Mutational analysis of a minibinder against a DUF3793 family protein

The target was a DUF3793 family protein from [Clostridium] aminophilum.

Target sequence: MDSIFEKLLVEHCAPALCGLKAANLFRVNGMDGLTVCRIIECWNRKLNPCGISMQIVKQCGTDSFLVYVWRRKWLSHLLSGAKTREFLQTQGYRVDCDVNEMIRQLTIRLVRSENFPHEIGVFLGYPLTDVLGFIRNRGKNYTCAGYWKSYSGNAERAKKGFEAYMNCFRTCMDAYKHGVGVMQMVSAA

Starting binder sequence: MDFDDYEFIFFGSLPVEFYRLTQSPKAREFLEKKGISYDLESALKMSPEKLAEVIKELIKELKK

Here is the predicted structure of the unmutated complex.
């Protein structure tokens, strides 16, 4: 159970664990809520001193959960930006609050909304212009795509980001196969 | 799950899912018969829509 969860962390969250991205999101299937909560509590005791937090943000089914992993200082800085706060207000967020309250509002929307809250791209650290472009174009007419859909006129900046995440993934997966754990990856970052 | 609502997030996960599935020799053989490269760089060059279709086909093939 714990080793299965650790492998999912490396596969899906390597950029956040290595300090290349503010946050990552992944789904856990085939594991009950009490077990997932216990595993997350154990990981948080180790990760919180490194500035990383983990929490369930949605139950997708009886044994299916959406797990959010985020760097506290980085996300707080991103969400404090004036244009980002203005955008989130247009999405119905209260923005005169700390990062934990912002995440709480996101979790409510993940559960209550009929449509997936596309503004989550901001909480994942994707460029605001790309999140706005995605929403405006309903996910079509992107300039380039990889780990996310980019709508900016600077496709080379987005492609460098895709390459960085791919290299991070390969490096971390190779290290994991040779017995390097998540905490060693976080410490080396 | 509505892919349009998750498209932005799933495209962040699609390269990882493609990588995971293509660790299987059965998946690689299927892709070779279809003329589709199975390295991660090739996955990132596919449109997200095409990559999602390929992933769905791989999942169905691996369940046989």
């Amino acid at each position: 159970m714990d080793s299965i969860f650790e492998k999912l962390l490396v596969e899906h969250c390597a950029p956040a664990l290595c300090g290349l991205k503010a946050a990552n999101l992944f789904r856990v299937n085939g594991m009950d809520g009490l077990t997932v909560c216990r595993i997350i509590e154990c990981w948080n005791r180790k990760l919180n001193p490194c500035g990383i937090s983990m929490q369930i943000v949605k139950q997708c089914g009886t044994d299916s959960f959406l797990v959010y992993v985020w760097r506290r200082k980085w996300l707080s800085h991103l969400l404090s930006g004036a244009k980002t706060r203005e955008f989130l207000q247009t999405q119905g967020y209260r923005v005169d609050c700390d990062v934990n309250e912002m995440i709480r509002q996101l979790t409510i929307r993940l559960v209550r909304s009929e449509n997936f809250p596309h503004e989550i791209g901001v909480f994942l650290g994707y460029p605001l212009t790309d999140v706005l472009g995605f929403i405006r174009n309903r996910g079509k007419n992107y300039t380039c795509a990889g780990y996310w859909k980019s709508y900016s006129g600077n496709a080379e900046r987005a492609k460098k980001g895709f390459e960085a995440y791919m290299n991070c993934f390969r490096t971390c997966m190779d290290a994991y196969k040779h017995g390097v754990g998540v905490m060693q990856m976080v410490s080396a970052a | 799950m509505d892919f349009d609502d998750y498209e932005f997030i799933f495209f962040g996960s699609l390269p990882v899912e493609f990588y995971r599935l293509t660790q299987s020799p059965k998946a690689r053989e299927f892709l070779e018969k279809k003329g589709i490269s199975y390295d991660l760089e090739s996955a990132l060059k596919m449109s997200p829509e095409k990559l999602a279709e390929v992933i769905k086909e791989l999942i169905k093939e691996l369940k046989k």

No binder described here was made or assayed; all structures and binding effects are computed predictions.

1. The first round introduced E7D into helix 1 of the starting binder, which served as the template, the best design so far. E7 had no consistent contact with the target. The variant's predicted grip was about as tight as before. D7 lay against target loop residue F116, but a small acid offers an aromatic ring little nonpolar surface, which may explain the lack of benefit. The template was unchanged.

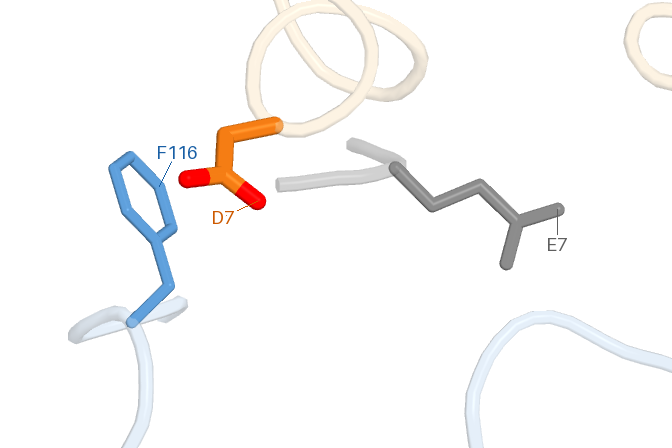
E7D near target F116, with the old binder overlaid on the new pose, the old side chain in gray, the new one in orange and target residues in blue. Only one of the repeated predictions is pictured each time, with dashes for its possible hydrogen bonds; only those that persist from model to model count as bonds in the text.

2. F8Y added a hydroxyl to a helix 1 residue that also lacked a lasting target contact. Following this mutation, the target was predicted to be bound about as well as by the template. The binder shifted, and Y8 met target F26, R27 and L66, forming a hydrogen bond to the R27 backbone. The new pose apparently offered an alternative fit of similar quality, and F8 was kept.

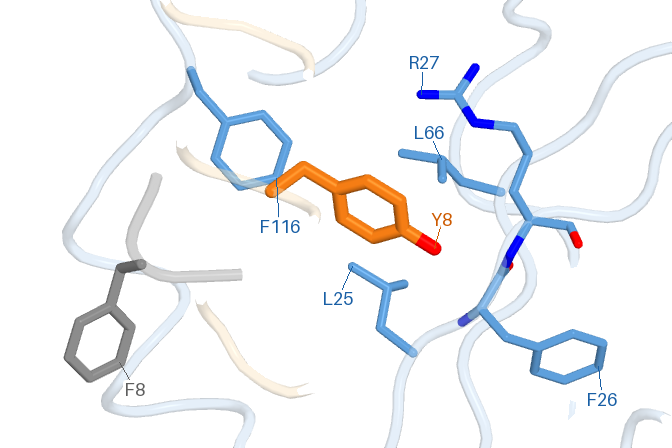
F8Y with target L25, F26, R27, L66 and F116, the old binder overlaid on the new pose.

3. E41Y replaced a helix 3 glutamate that rested on target M166 and formed a salt bridge with target R170. The predicted effect on binding was a large loss. The variant could not be placed on the target with confidence, so its contacts were unknown. A rigid, bulky ring may have been hard to accommodate against this target helix. The mutation was discarded.

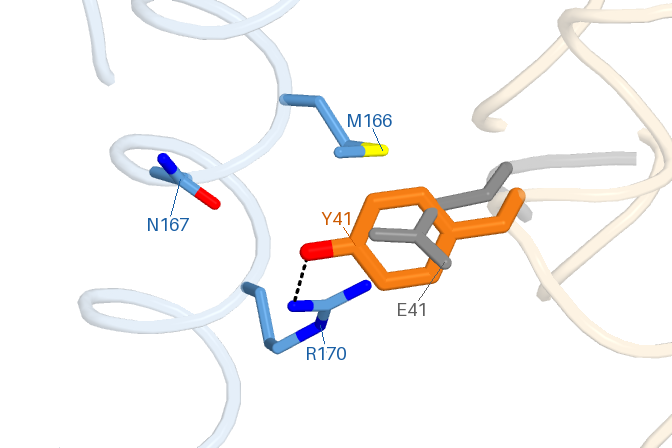
E41Y with target M166, N167 and R170.

4. P15F changed a helix 1 proline that lay against target Y147. For this binder, the mutation was predicted to help binding. F15 covered both G146 and Y147 of the target loop. Binder Q23 gained a hydrogen bond to target K177, binder L44 moved from target G146 to F162, and binder V16 left target F169. Because glycine has no side chain, it probably left room for a broad ring to settle against the loop. This variant became the template.

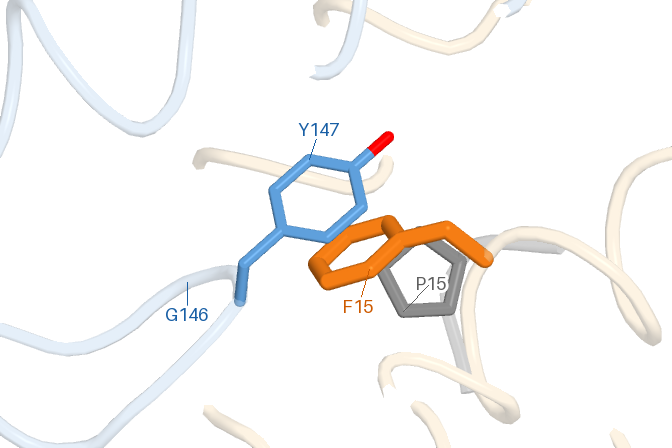
P15F with target G146 and Y147.

5. I9A shortened a helix 1 isoleucine that touched target K149. Put simply, it was predicted to make the binder stick far less tightly. No reliable bound arrangement emerged. The larger hydrophobic side chain may have been needed to cover target surface or to support the binder's own fold, and I9 was retained.

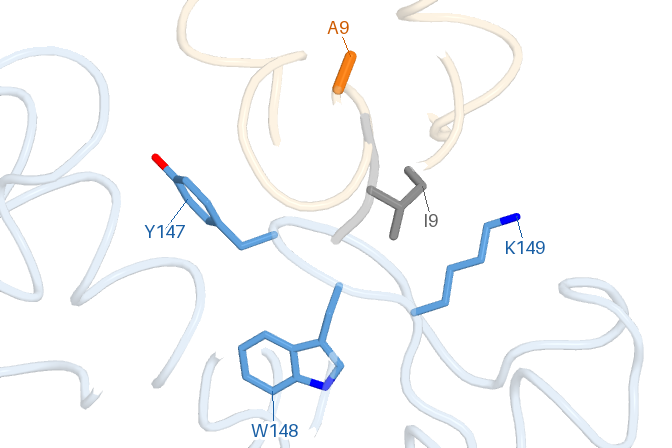
I9A with target Y147, W148 and K149, the variant overlaid on the earlier design's pose.

6. This round combined F15P with E41R. F15 had covered target G146 and Y147, while E41 had touched target M166 and paired with R170. The double variant's predicted grip was looser than before. P15 reached only Y147, and the contact changes of round 4 were reversed. R41 kept M166 and formed a salt bridge with target E163, but brought its positive charge close to R170. Losing the ring could alone account for the decline, so the arginine's contribution remained unresolved. Neither mutation was kept.

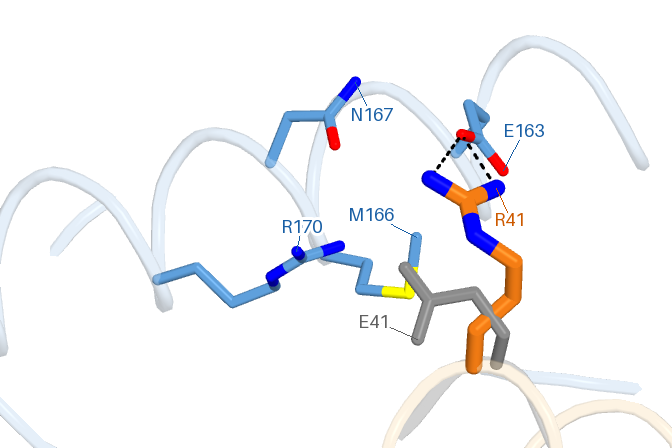
E41R with target E163, M166, N167 and R170.

7. R20N altered a helix 1 arginine that, in this template, only grazed target E11. Following the mutation, the target was predicted to be bound far more weakly. N20 made marginal contact with target K7 and E11. Binder Y19 and L40 both lost target F169 and binder Q23 lost its hydrogen bond, although binder L44 regained target G146. The faint original contact does not explain so large an effect; lost long-range attraction to E11, or asparagine's poor helix propensity, may have contributed. R20 stayed.

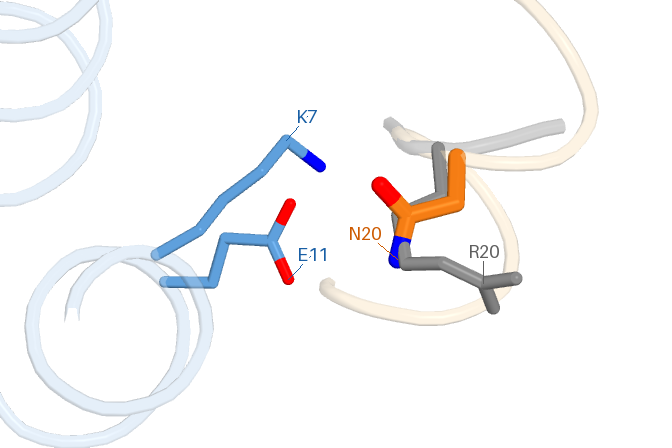
R20N with target K7 and E11.

8. F11L and G12P were introduced together in helix 1. F11 had lain on target strand residues L25 and L66, and G12 had scarcely reached target Y147. The predicted effect on binding was a large gain. L11 sat against target W148 and K149, while P12 rested on Y147. The pair plausibly seated this segment along the target loop, with leucine supplying nonpolar surface and proline stiffening a flexible backbone. Neither mutation could be credited separately, and both entered the template.

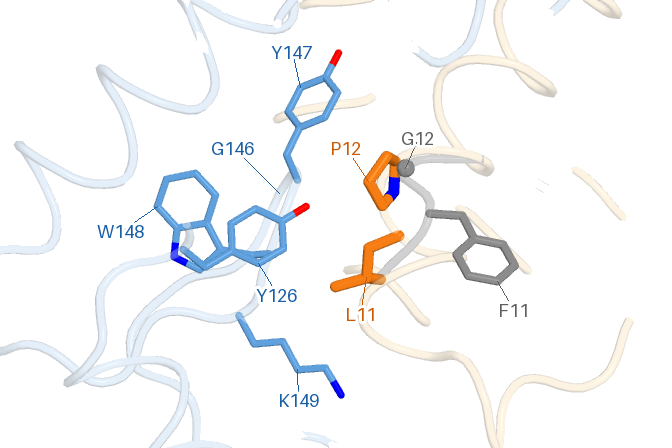
F11L and G12P with target Y126 and G146 to K149, the old binder overlaid on the new pose.

9. V16A trimmed a helix 1 valine that contacted target E11 and H12. For this binder, the mutation was predicted to hinder binding. A16 touched target F169 instead, and binder I9 picked up target F116 and I120. Alanine was probably too small to fill the space beside E11 and H12, and the contacts gained did not appear to compensate. V16 was retained.

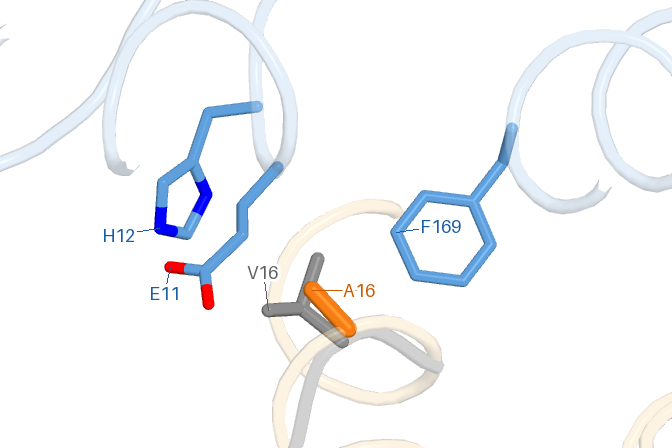
V16A with target E11, H12 and F169.

10. P12S replaced the helix 1 proline resting on target Y147. Put simply, the binder was predicted to stick less tightly. S12 still touched Y147, but binder Y19 and L40 lost target F169, and binder L44 lost target E163. These distant changes suggested that proline's rigid ring helped position the wider interface in a way that a flexible, polar serine could not. The template kept P12.

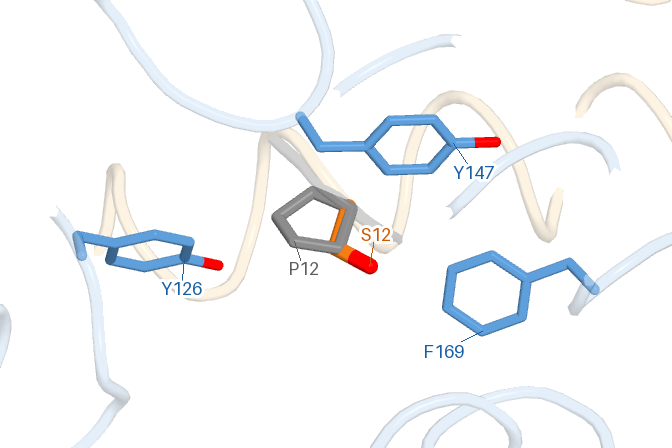
P12S with target Y126, Y147 and F169.

11. F10Y modified a helix 1 phenylalanine that only brushed target R27. The variant's predicted grip was essentially unchanged. Y10 had no persistent target contact, so the added hydroxyl presumably had little to gain or disturb at this peripheral position. It was not carried forward.

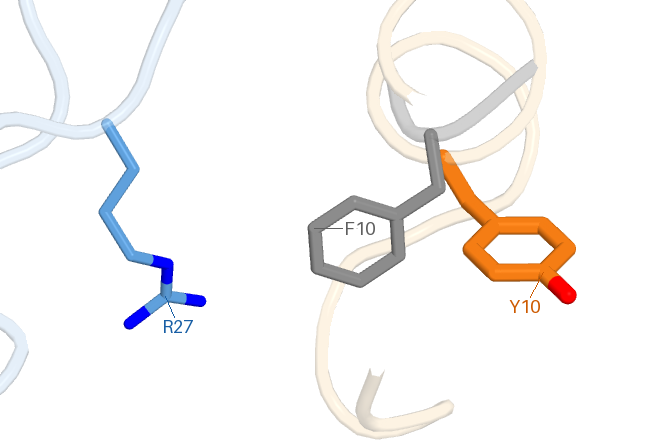
F10Y with target R27.

12. L11V in helix 1 was paired with L40F in helix 3. L11 had contacted target W148 and K149, and L40 had contacted target M166 and F169. Following these mutations, the target was predicted to be bound far more weakly than by the template. V11 touched Y147 instead of its former partners, while F40 kept both of its own and added R170. Further contacts appeared, including a salt bridge between binder E49 and target K149. Valine may have been too short or phenylalanine too bulky, but the effects could not be separated. Both were dropped.

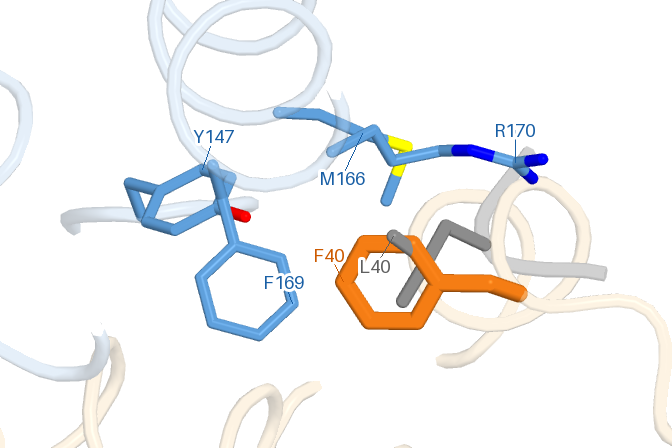
L40F with target Y147, M166, F169 and R170.

13. Y19R replaced a helix 1 tyrosine that lay on target F169 and M173 and formed a hydrogen bond with target K177. The predicted effect on binding was a loss. R19 kept M173 and formed a salt bridge with target D174, but left F169 and approached the similarly charged K177. Binder L40 also lost F169. The new ion pair probably could not offset the missing aromatic contact and the repulsion, so Y19 remained.

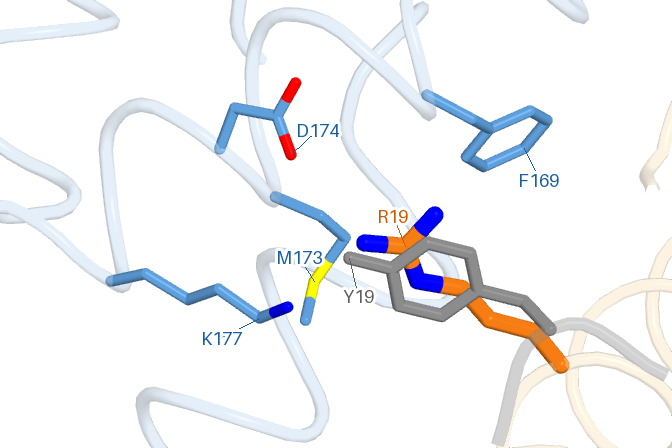
Y19R with target F169, M173, D174 and K177.

14. E41M returned to the helix 3 glutamate that touched target M166 and paired with R170. For this binder, the mutation was predicted to be roughly neutral for binding. M41 lay along target E163, M166 and R170, while binder F15 gained M166 and binder L40 gained R170. The salt bridge thus seemed replaceable by a flexible nonpolar chain, which suggested that tyrosine's shape, more than the lost charge, had mattered in round 3. The template retained E41.

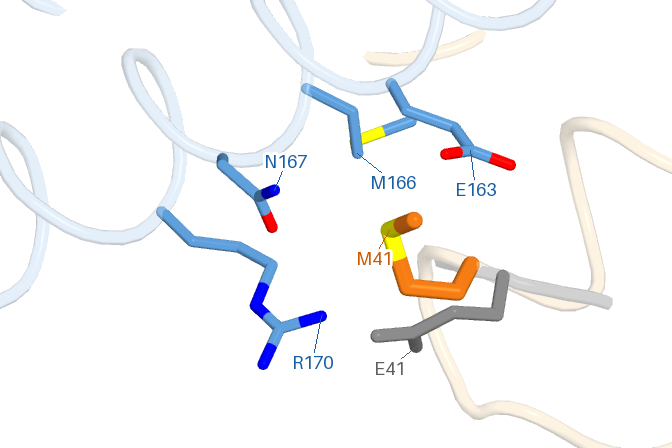
E41M with target E163, M166, N167 and R170.

15. D5E lengthened an acidic residue in the binder's N-terminal loop that touched target F116. Put simply, the binder was predicted to stick much as before. E5 kept F116 and formed salt bridges with target R27 and K58. Ion pairs on a mobile segment often barely repay the cost of shedding water and fixing side chains, which may have applied here. D5 was kept.

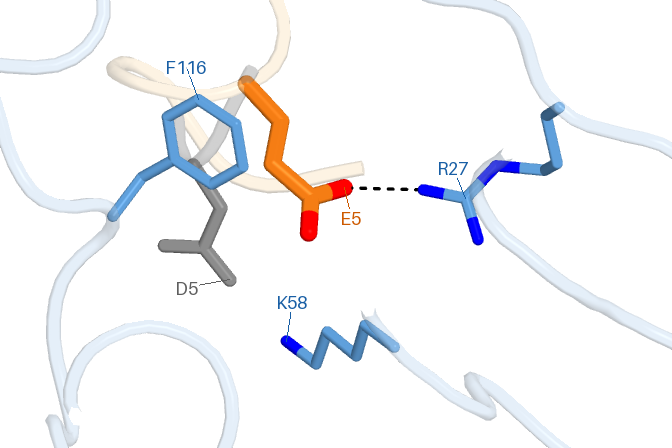
D5E with target R27, K58 and F116.

16. L11Q placed an amide at the helix 1 position that contacted target W148 and K149. The variant's predicted grip was far looser than before. Q11 merely skimmed target G146 to K149, the binder shifted, and binder Y19 and L40 lost target F169. A polar side chain was probably a poor match for the tryptophan ring and the hydrocarbon portion of the lysine, weakening an anchor for the whole pose. L11 stayed.

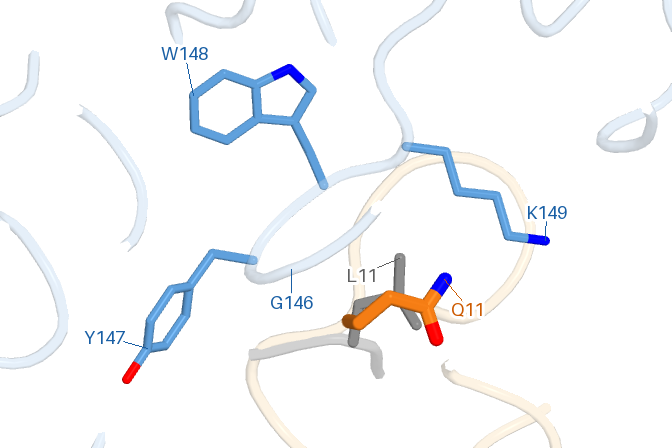
L11Q with target G146, Y147, W148 and K149.

17. V16I enlarged the helix 1 valine beside target E11 and H12. Following the mutation, the target was predicted to be bound about as well as by the template. I16 preserved both contacts and also reached target F169. Taken with round 9, this suggested that valine already supplied enough bulk and that a little more was tolerated. The template was unchanged.

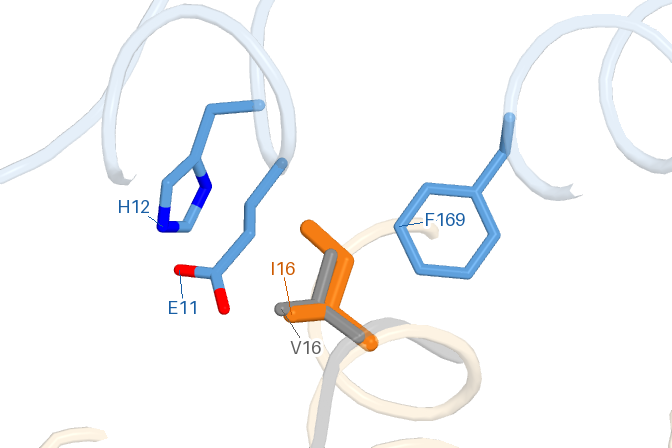
V16I with target E11, H12 and F169.

The best design overall was the round 8 template, carrying F11L, G12P and P15F. It was predicted to bind far better than the starting design, with a confidently modelled interface.

Final binder sequence: MDFDDYEFIFLPSLFVEFYRLTQSPKAREFLEKKGISYDLESALKMSPEKLAEVIKELIKELKK

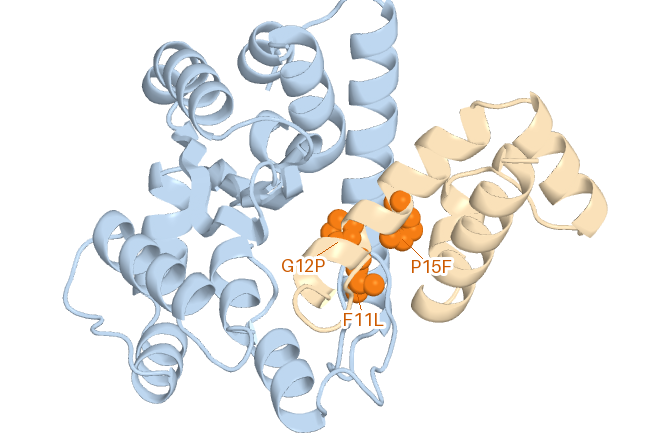
The final complex, with the target in pale blue, the binder in pale orange and the side chains that differ from the start as orange spheres.

Overall, the predictions favored close nonpolar contact with the target loop from G146 to K149, provided by binder L11, P12 and F15: a leucine against W148 and K149, a rigid proline on Y147, and an aromatic ring over G146 and Y147. They also favored keeping the target helix bearing M166, F169 and M173 covered by binder Y19 and L40, with the tyrosine hydrogen-bonded to target K177. Beside target E11 and H12, they favored valine or isoleucine at binder position 16 and arginine at position 20, which formed a salt bridge with E11 in the final model. Binder I9, which ended against target L25, was preferred to alanine. Position 41 accepted glutamate or methionine, and conservative mutations at positions 5, 7, 8 and 10 made little difference in the templates where they were tried.

The predictions disfavored alanine at binder positions 9 and 16, polar replacements at 11 and 12, arginine at 19, asparagine at 20, tyrosine at 41, and the combination of L11V with L40F. Additional salt bridges brought no predicted improvement in any variant that formed them. The favored binder kept well-fitting hydrophobic side chains on both the target's Y147 loop and its F169 helix.